Substitutions in a minibinder against a DUF2218 protein

The target was a DUF2218 domain-containing protein from Actinomycetes.

Target sequence: MLESVAVVPTDAAGRYAKQLLSHLGRKVPVEPVPGEPEPAGQLVFGYGVGVVRPTPAGLELRATAGDPEALARLQDVLARHLERFGARRELVVSWGPTSGDAEPVGPAQ

Starting binder sequence: QPPDWTEEEAIDRAYNVFRYEYRLRRAGPAALPDPDEQEFYREELRELRRYIRQRGAEGRRLIRQARREARRAARQ

All structures and effects on binding were computed, so they are plausible estimates rather than measurements.

1. The starting binder, as first parent, received R to T at position 13 and Y to Q at position 15. In its first helix, R13 had rested against target Q19, and Y15 against target A87 and R88. Predicted binding went down sharply. No reliable pose emerged, and neither substitution could be blamed alone.

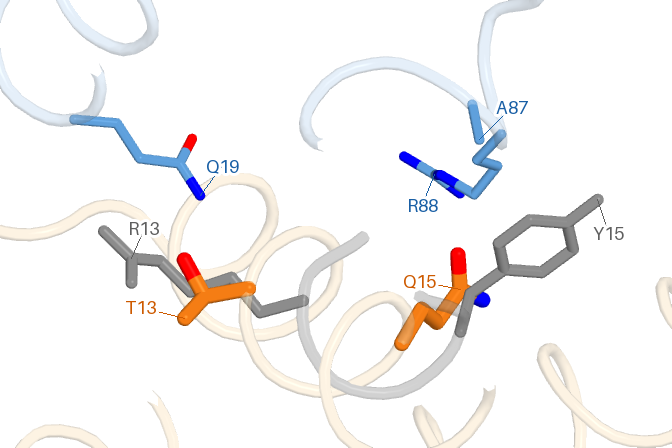
Binder Y to Q at position 15 and R to T at position 13, with old side chains gray, new ones orange, and target Q19, A87 and R88 blue. Each close-up shows one of several predicted models, with close polar atoms joined by dashes; some don't hold up in repeat predictions, and the text doesn't count them.

2. Y to E at position 15 replaced the ring lying against target A87 and R88. Of the two, the parent was predicted to be by far the better binder. E15 formed a salt bridge with target R88 but missed A87, and binder I11 lost R88. An extra charge pair apparently could not replace aromatic packing.

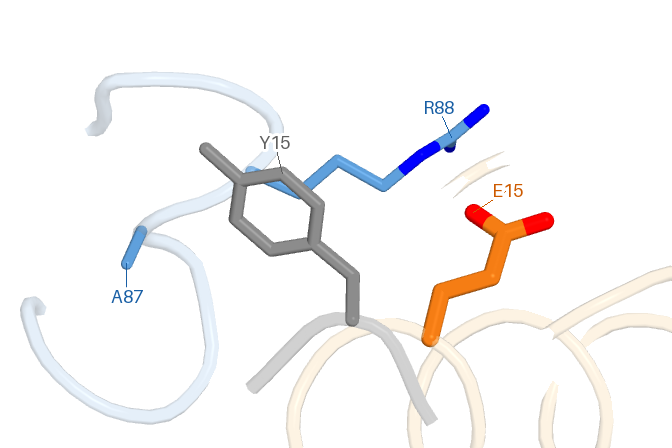
Y to E at position 15, with target A87 and R88.

3. E to Q at position 9 and R to N at position 13 altered residues touching target R15 and Q19, respectively. With these in place, the parent was expected to remain the better binder. Q9 kept its contact, N13 only grazed Q19, and binder R19 met target A87. Lost charge or shorter reach may have mattered.

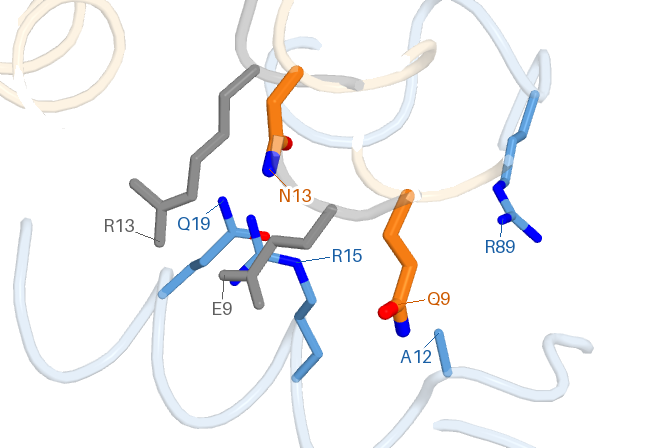
E to Q at position 9 and R to N at position 13, with target A12, R15, Q19 and R89.

4. This trial combined D to K at position 12, R to M at position 13, D to K at position 36 and F to Q at position 40. On the target, D12 had bridged R15, R88 and R89, R13 had touched Q19, D36 had paired with K27, and F40 had covered H23, R84 and F85. Following these substitutions, the target was predicted to be bound far worse. No dependable pose remained, plausibly because the lysines faced positive charges.

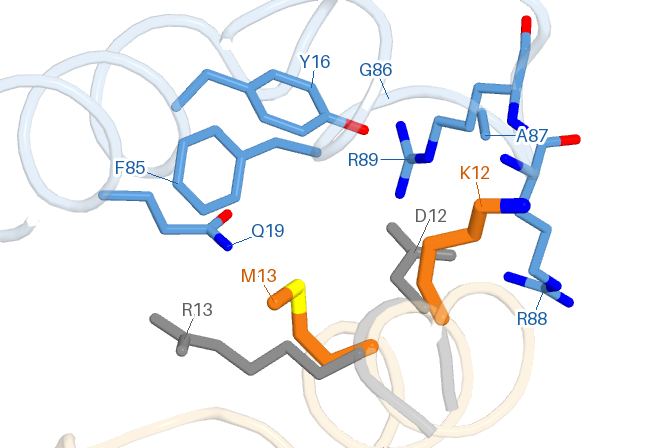
D to K at position 12 and R to M at position 13, overlaid on the parent's pose, with target Y16, Q19, F85, G86, A87, R88 and R89.

5. The substitutions were E to N at position 9, E to P at position 39, F to I at position 40 and Y to L at position 41. E9 had touched target R15, F40 had covered target H23, R84 and F85, Y41 had grazed R84, and E39 had no steady partner. The model indicated a weaker interface. The pose shifted: N9 kept R15, I40 met target H23 and R26, binder P3 reached target K18 and Q19, and binder Y20 reached R84. Losing the ring or putting proline in a helix could have been responsible.

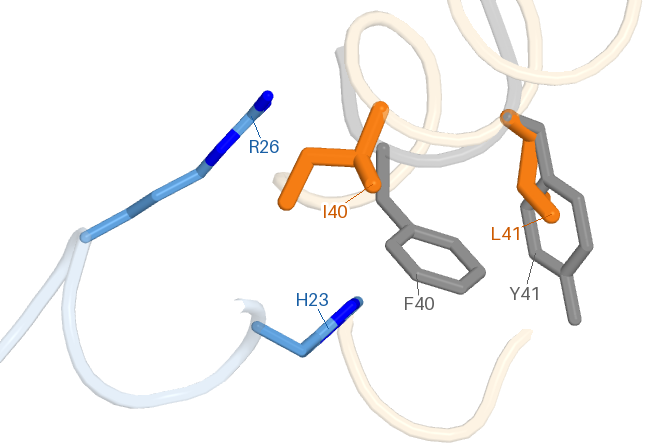
F to I at position 40 and Y to L at position 41, with the parent overlaid on the new pose beside target H23 and R26.

6. The parent received E to N at position 8, I to F at position 11, and E to L at positions 37 and 44. E8 and E37 had bridged target R89 and R84, respectively, while I11 had touched target R88 and E44 had brushed target F85. Computed binding fell steeply. The variant could not be placed reliably, perhaps because two salt-bridging acids were gone.

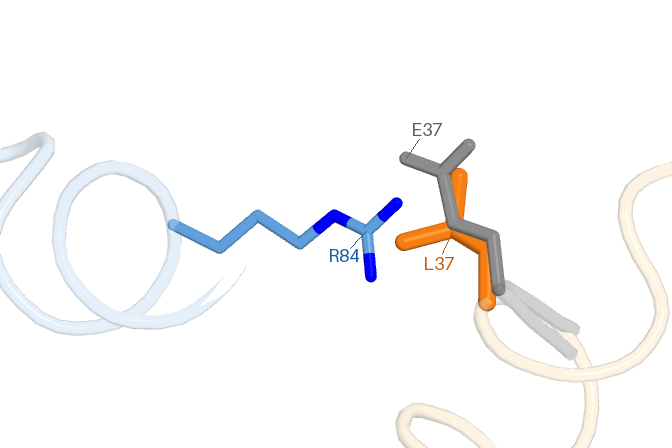
E to L at position 37, overlaid on the parent's pose, with target R84.

7. D to V at position 12 replaced the acid bridging target R15, R88 and R89. Between parent and variant, the prediction strongly favored the parent. No convincing pose survived this single substitution, suggesting that the arginine cluster needed a carboxylate.

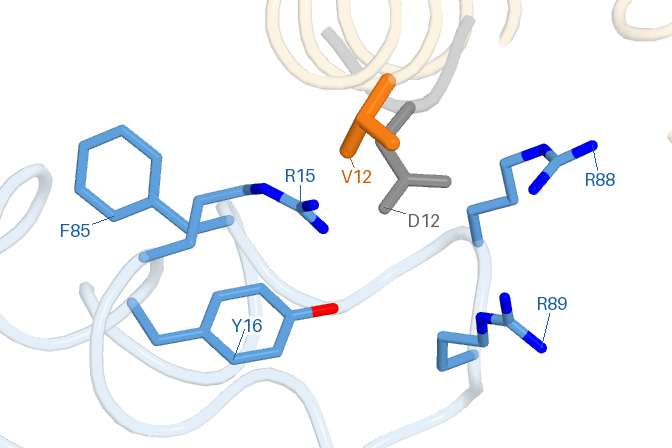
D to V at position 12, with target R15, Y16, F85, R88 and R89.

8. This trial made R to K at position 13, N to Y at position 16, I to Y at position 52 and R to E at position 55. R13 had touched target Q19, N16 had hydrogen-bonded to the target backbone at R84 and F85, and the others had no steady partners. With these changes, the parent was expected to stay ahead. K13 hydrogen-bonded to target H23, and binder Y16 lay against R84 and F85. Binder F40 and E47 gained target H81 and R26, respectively. These contacts did not explain the decline.

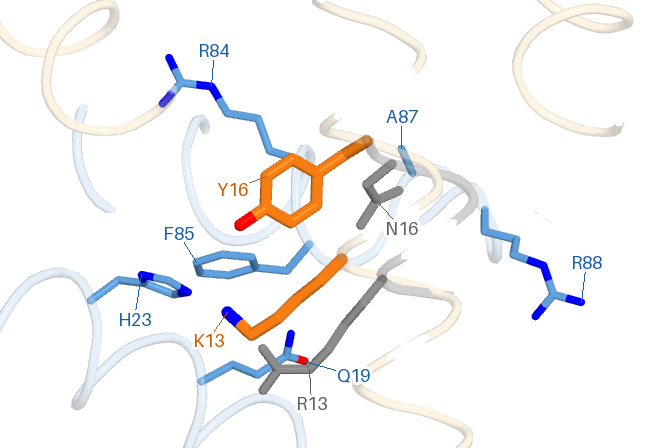
N to Y at position 16 and R to K at position 13, with target Q19, H23, R84, F85, A87 and R88.

9. The substitutions were E to Q at position 9, E to N at position 39, F to A at position 40 and E to D at position 43. On the target, E9 had touched R15, F40 had covered H23, R84 and F85, and E43 had bridged R26, while E39 had no regular partner. Afterward, the target was predicted to be held much less well. The pose became uncertain, possibly because alanine could not fill the ring's space.

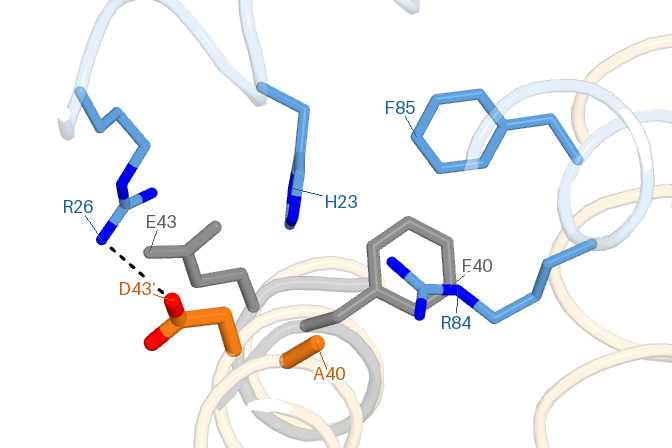
F to A at position 40 and E to D at position 43, with target H23, R26, R84 and F85.

10. The first helix received E to D at position 9, I to Y at position 11, D to W at position 12 and R to N at position 13. Their target partners had been, in order, R15, R88, the arginine cluster and Q19. The modelled interface weakened greatly. D9 kept R15 and N13 hydrogen-bonded to Q19, but Y11 disengaged and W12 merely leaned on R88. Binder E8 and E37 lost salt bridges, although D36 gained them with target R80 and R84. Given trial 7, removing D12 probably contributed.

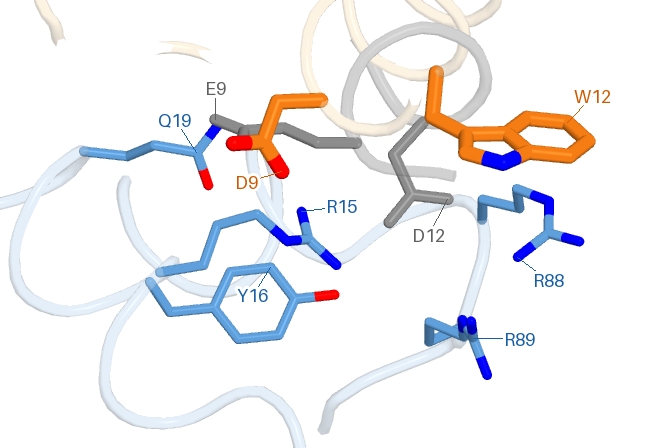
D to W at position 12 and E to D at position 9, with target R15, Y16, Q19, R88 and R89.

11. R to L at position 13 and D to G at position 36 replaced the partners of target Q19 and K27. Predicted binding dropped a long way. L13 had no lasting contact, and G36 only brushed target R84. Binder R19 gained target A87, but binder E37 lost R84 and F40 lost target H23. Glycine may have loosened the second helix while also removing a charge.

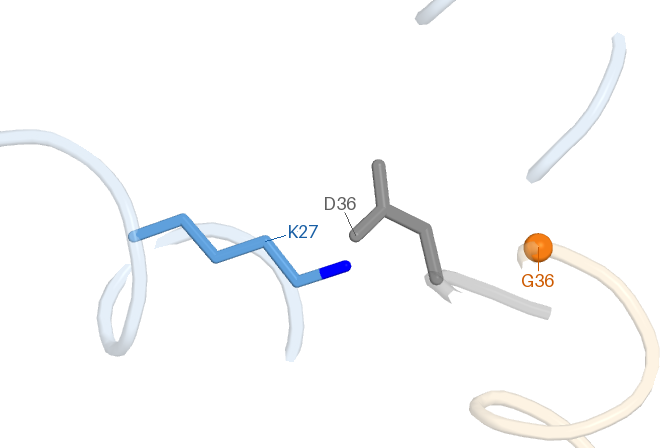
D to G at position 36, with target K27.

12. Y to W at position 15 enlarged the ring against target A87 and R88, and E to I at position 44 replaced an acid skimming target F85. Of the two designs, the parent was the better predicted binder. Both positions kept their contacts, but the salt bridge to target R84 passed from binder E37 to D36. Binder R13 and E47 gained polar links to target Q19 and R26, respectively, leaving the cause unclear.

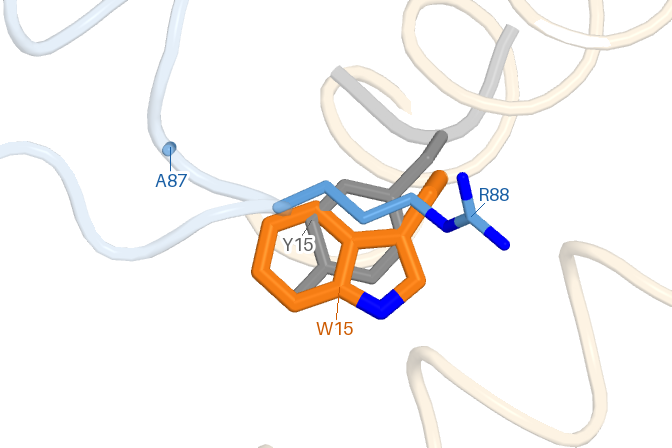
Y to W at position 15, with target A87 and R88.

13. D to E at position 36 lengthened the acid paired with target K27. With this substitution, the parent was expected to be outperformed, and the variant replaced it. E36 bridged target R80 and R84 and hydrogen-bonded to H81, probably thanks to its extra methylene. Binder N16, F40 and Y41 gained the target's R88 backbone, H81 and R84, respectively, while Y15 lost target A87.

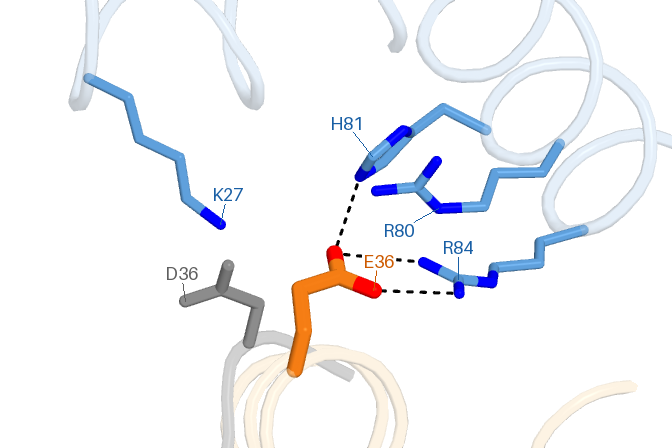
D to E at position 36, with target K27, R80, H81 and R84.

14. I to L at position 11 and N to I at position 16 changed a residue touching target R88 and another hydrogen-bonded to the target backbone at R84, F85 and R88. Following both, the target was predicted to be bound better, and they were carried forward. L11 kept R88 and I16 settled against F85. Binder D12, Y15 and E43 added contacts with target R89, A87 and H23, respectively, while F40 and Y41 lost their recent gains. Nonpolar packing may have outweighed the hydrogen bonds, though neither substitution was tested alone.

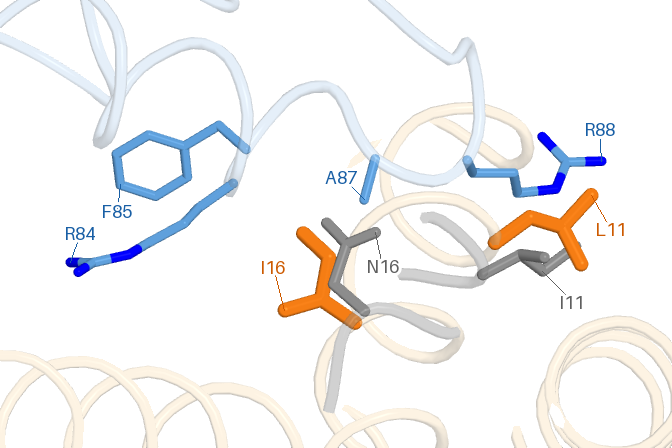
N to I at position 16 and I to L at position 11, with target R84, F85, A87 and R88.

15. E to Q at position 8 and D to Q at position 12 neutralized two acids. Both had bridged target R88 and R89, and D12 also R15. The model pointed to a much weaker interface. No trustworthy pose appeared, suggesting that amides could not stand in for the charges.

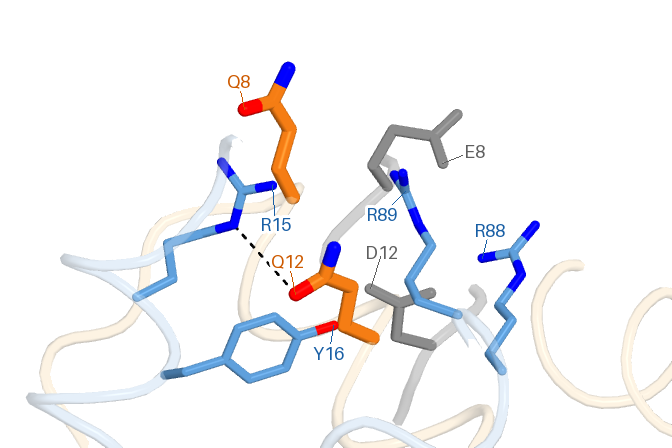
D to Q at position 12 and E to Q at position 8, with target R15, Y16, R88 and R89.

16. This trial combined P to L at position 3, F to A at position 18, R to H at position 55 and E to Q at position 58. These lay in the opening loop and the three successive helices, and none had steadily touched the target. Predicted binding went up, and the variant became the parent. The new residues also lacked steady target contacts, and binder R46 now sat near the like-charged target R26. The contacts did not account for the gain.

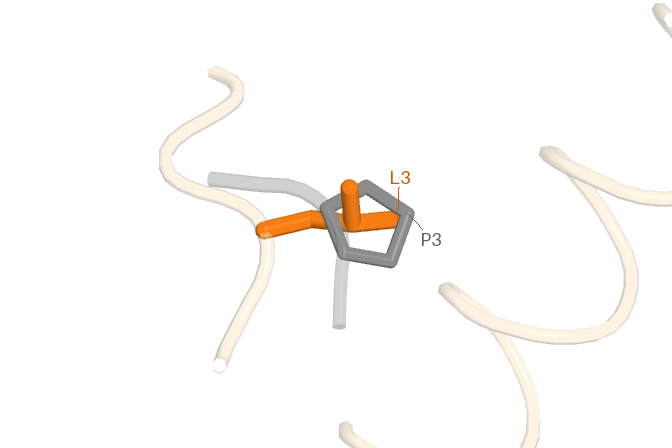
P to L at position 3, with no target residue near enough to draw.

17. D to W at position 12 and E to Q at position 43 replaced the acid at the target's arginine cluster and the one engaging target H23 and R26. Of the pair, the parent was computed to bind far better. The variant had no settled pose. This fitted earlier losses of D12, leaving the effect of Q43 unresolved.

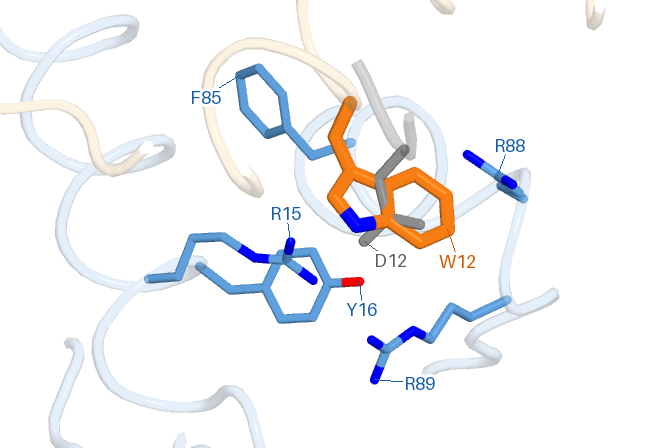
D to W at position 12, with target R15, Y16, F85, R88 and R89.

The best design carried the substitutions from trials 13, 14 and 16. It had a confidently modelled interface and was predicted to bind far better than the starting binder.

Final sequence: QPLDWTEEEALDRAYIVARYEYRLRRAGPAALPDPEEQEFYREELRELRRYIRQHGAQGRRLIRQARREARRAARQ

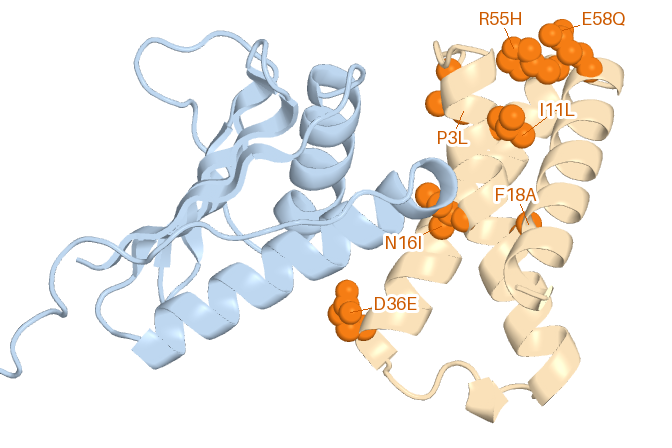
The final complex, with the target pale blue, the binder pale orange, and side chains differing from the start as orange spheres.

The predictions favored a binder that met this arginine-rich helical surface with acids flanked by nonpolar side chains. Binder D12 bridged target R15, R88 and R89, supported by binder E8 and E69. At position 36, glutamate was preferred to aspartate and reached target R80, H81 and R84. Binder E39 and E43 paired with target K27 and R26, respectively, though neither was changed alone.

For packing, the predictions favored binder Y15 against target A87 and R88. On evidence from combined substitutions only, they also favored L11 against target R88, I16 against target R84 and F85, and F40 across target H23, R84 and F85. They disfavored every variant that removed D12, removed the negative charge at position 36, or replaced Y15 or F40. Variants replacing binder R13 also fared worse, though always alongside other substitutions.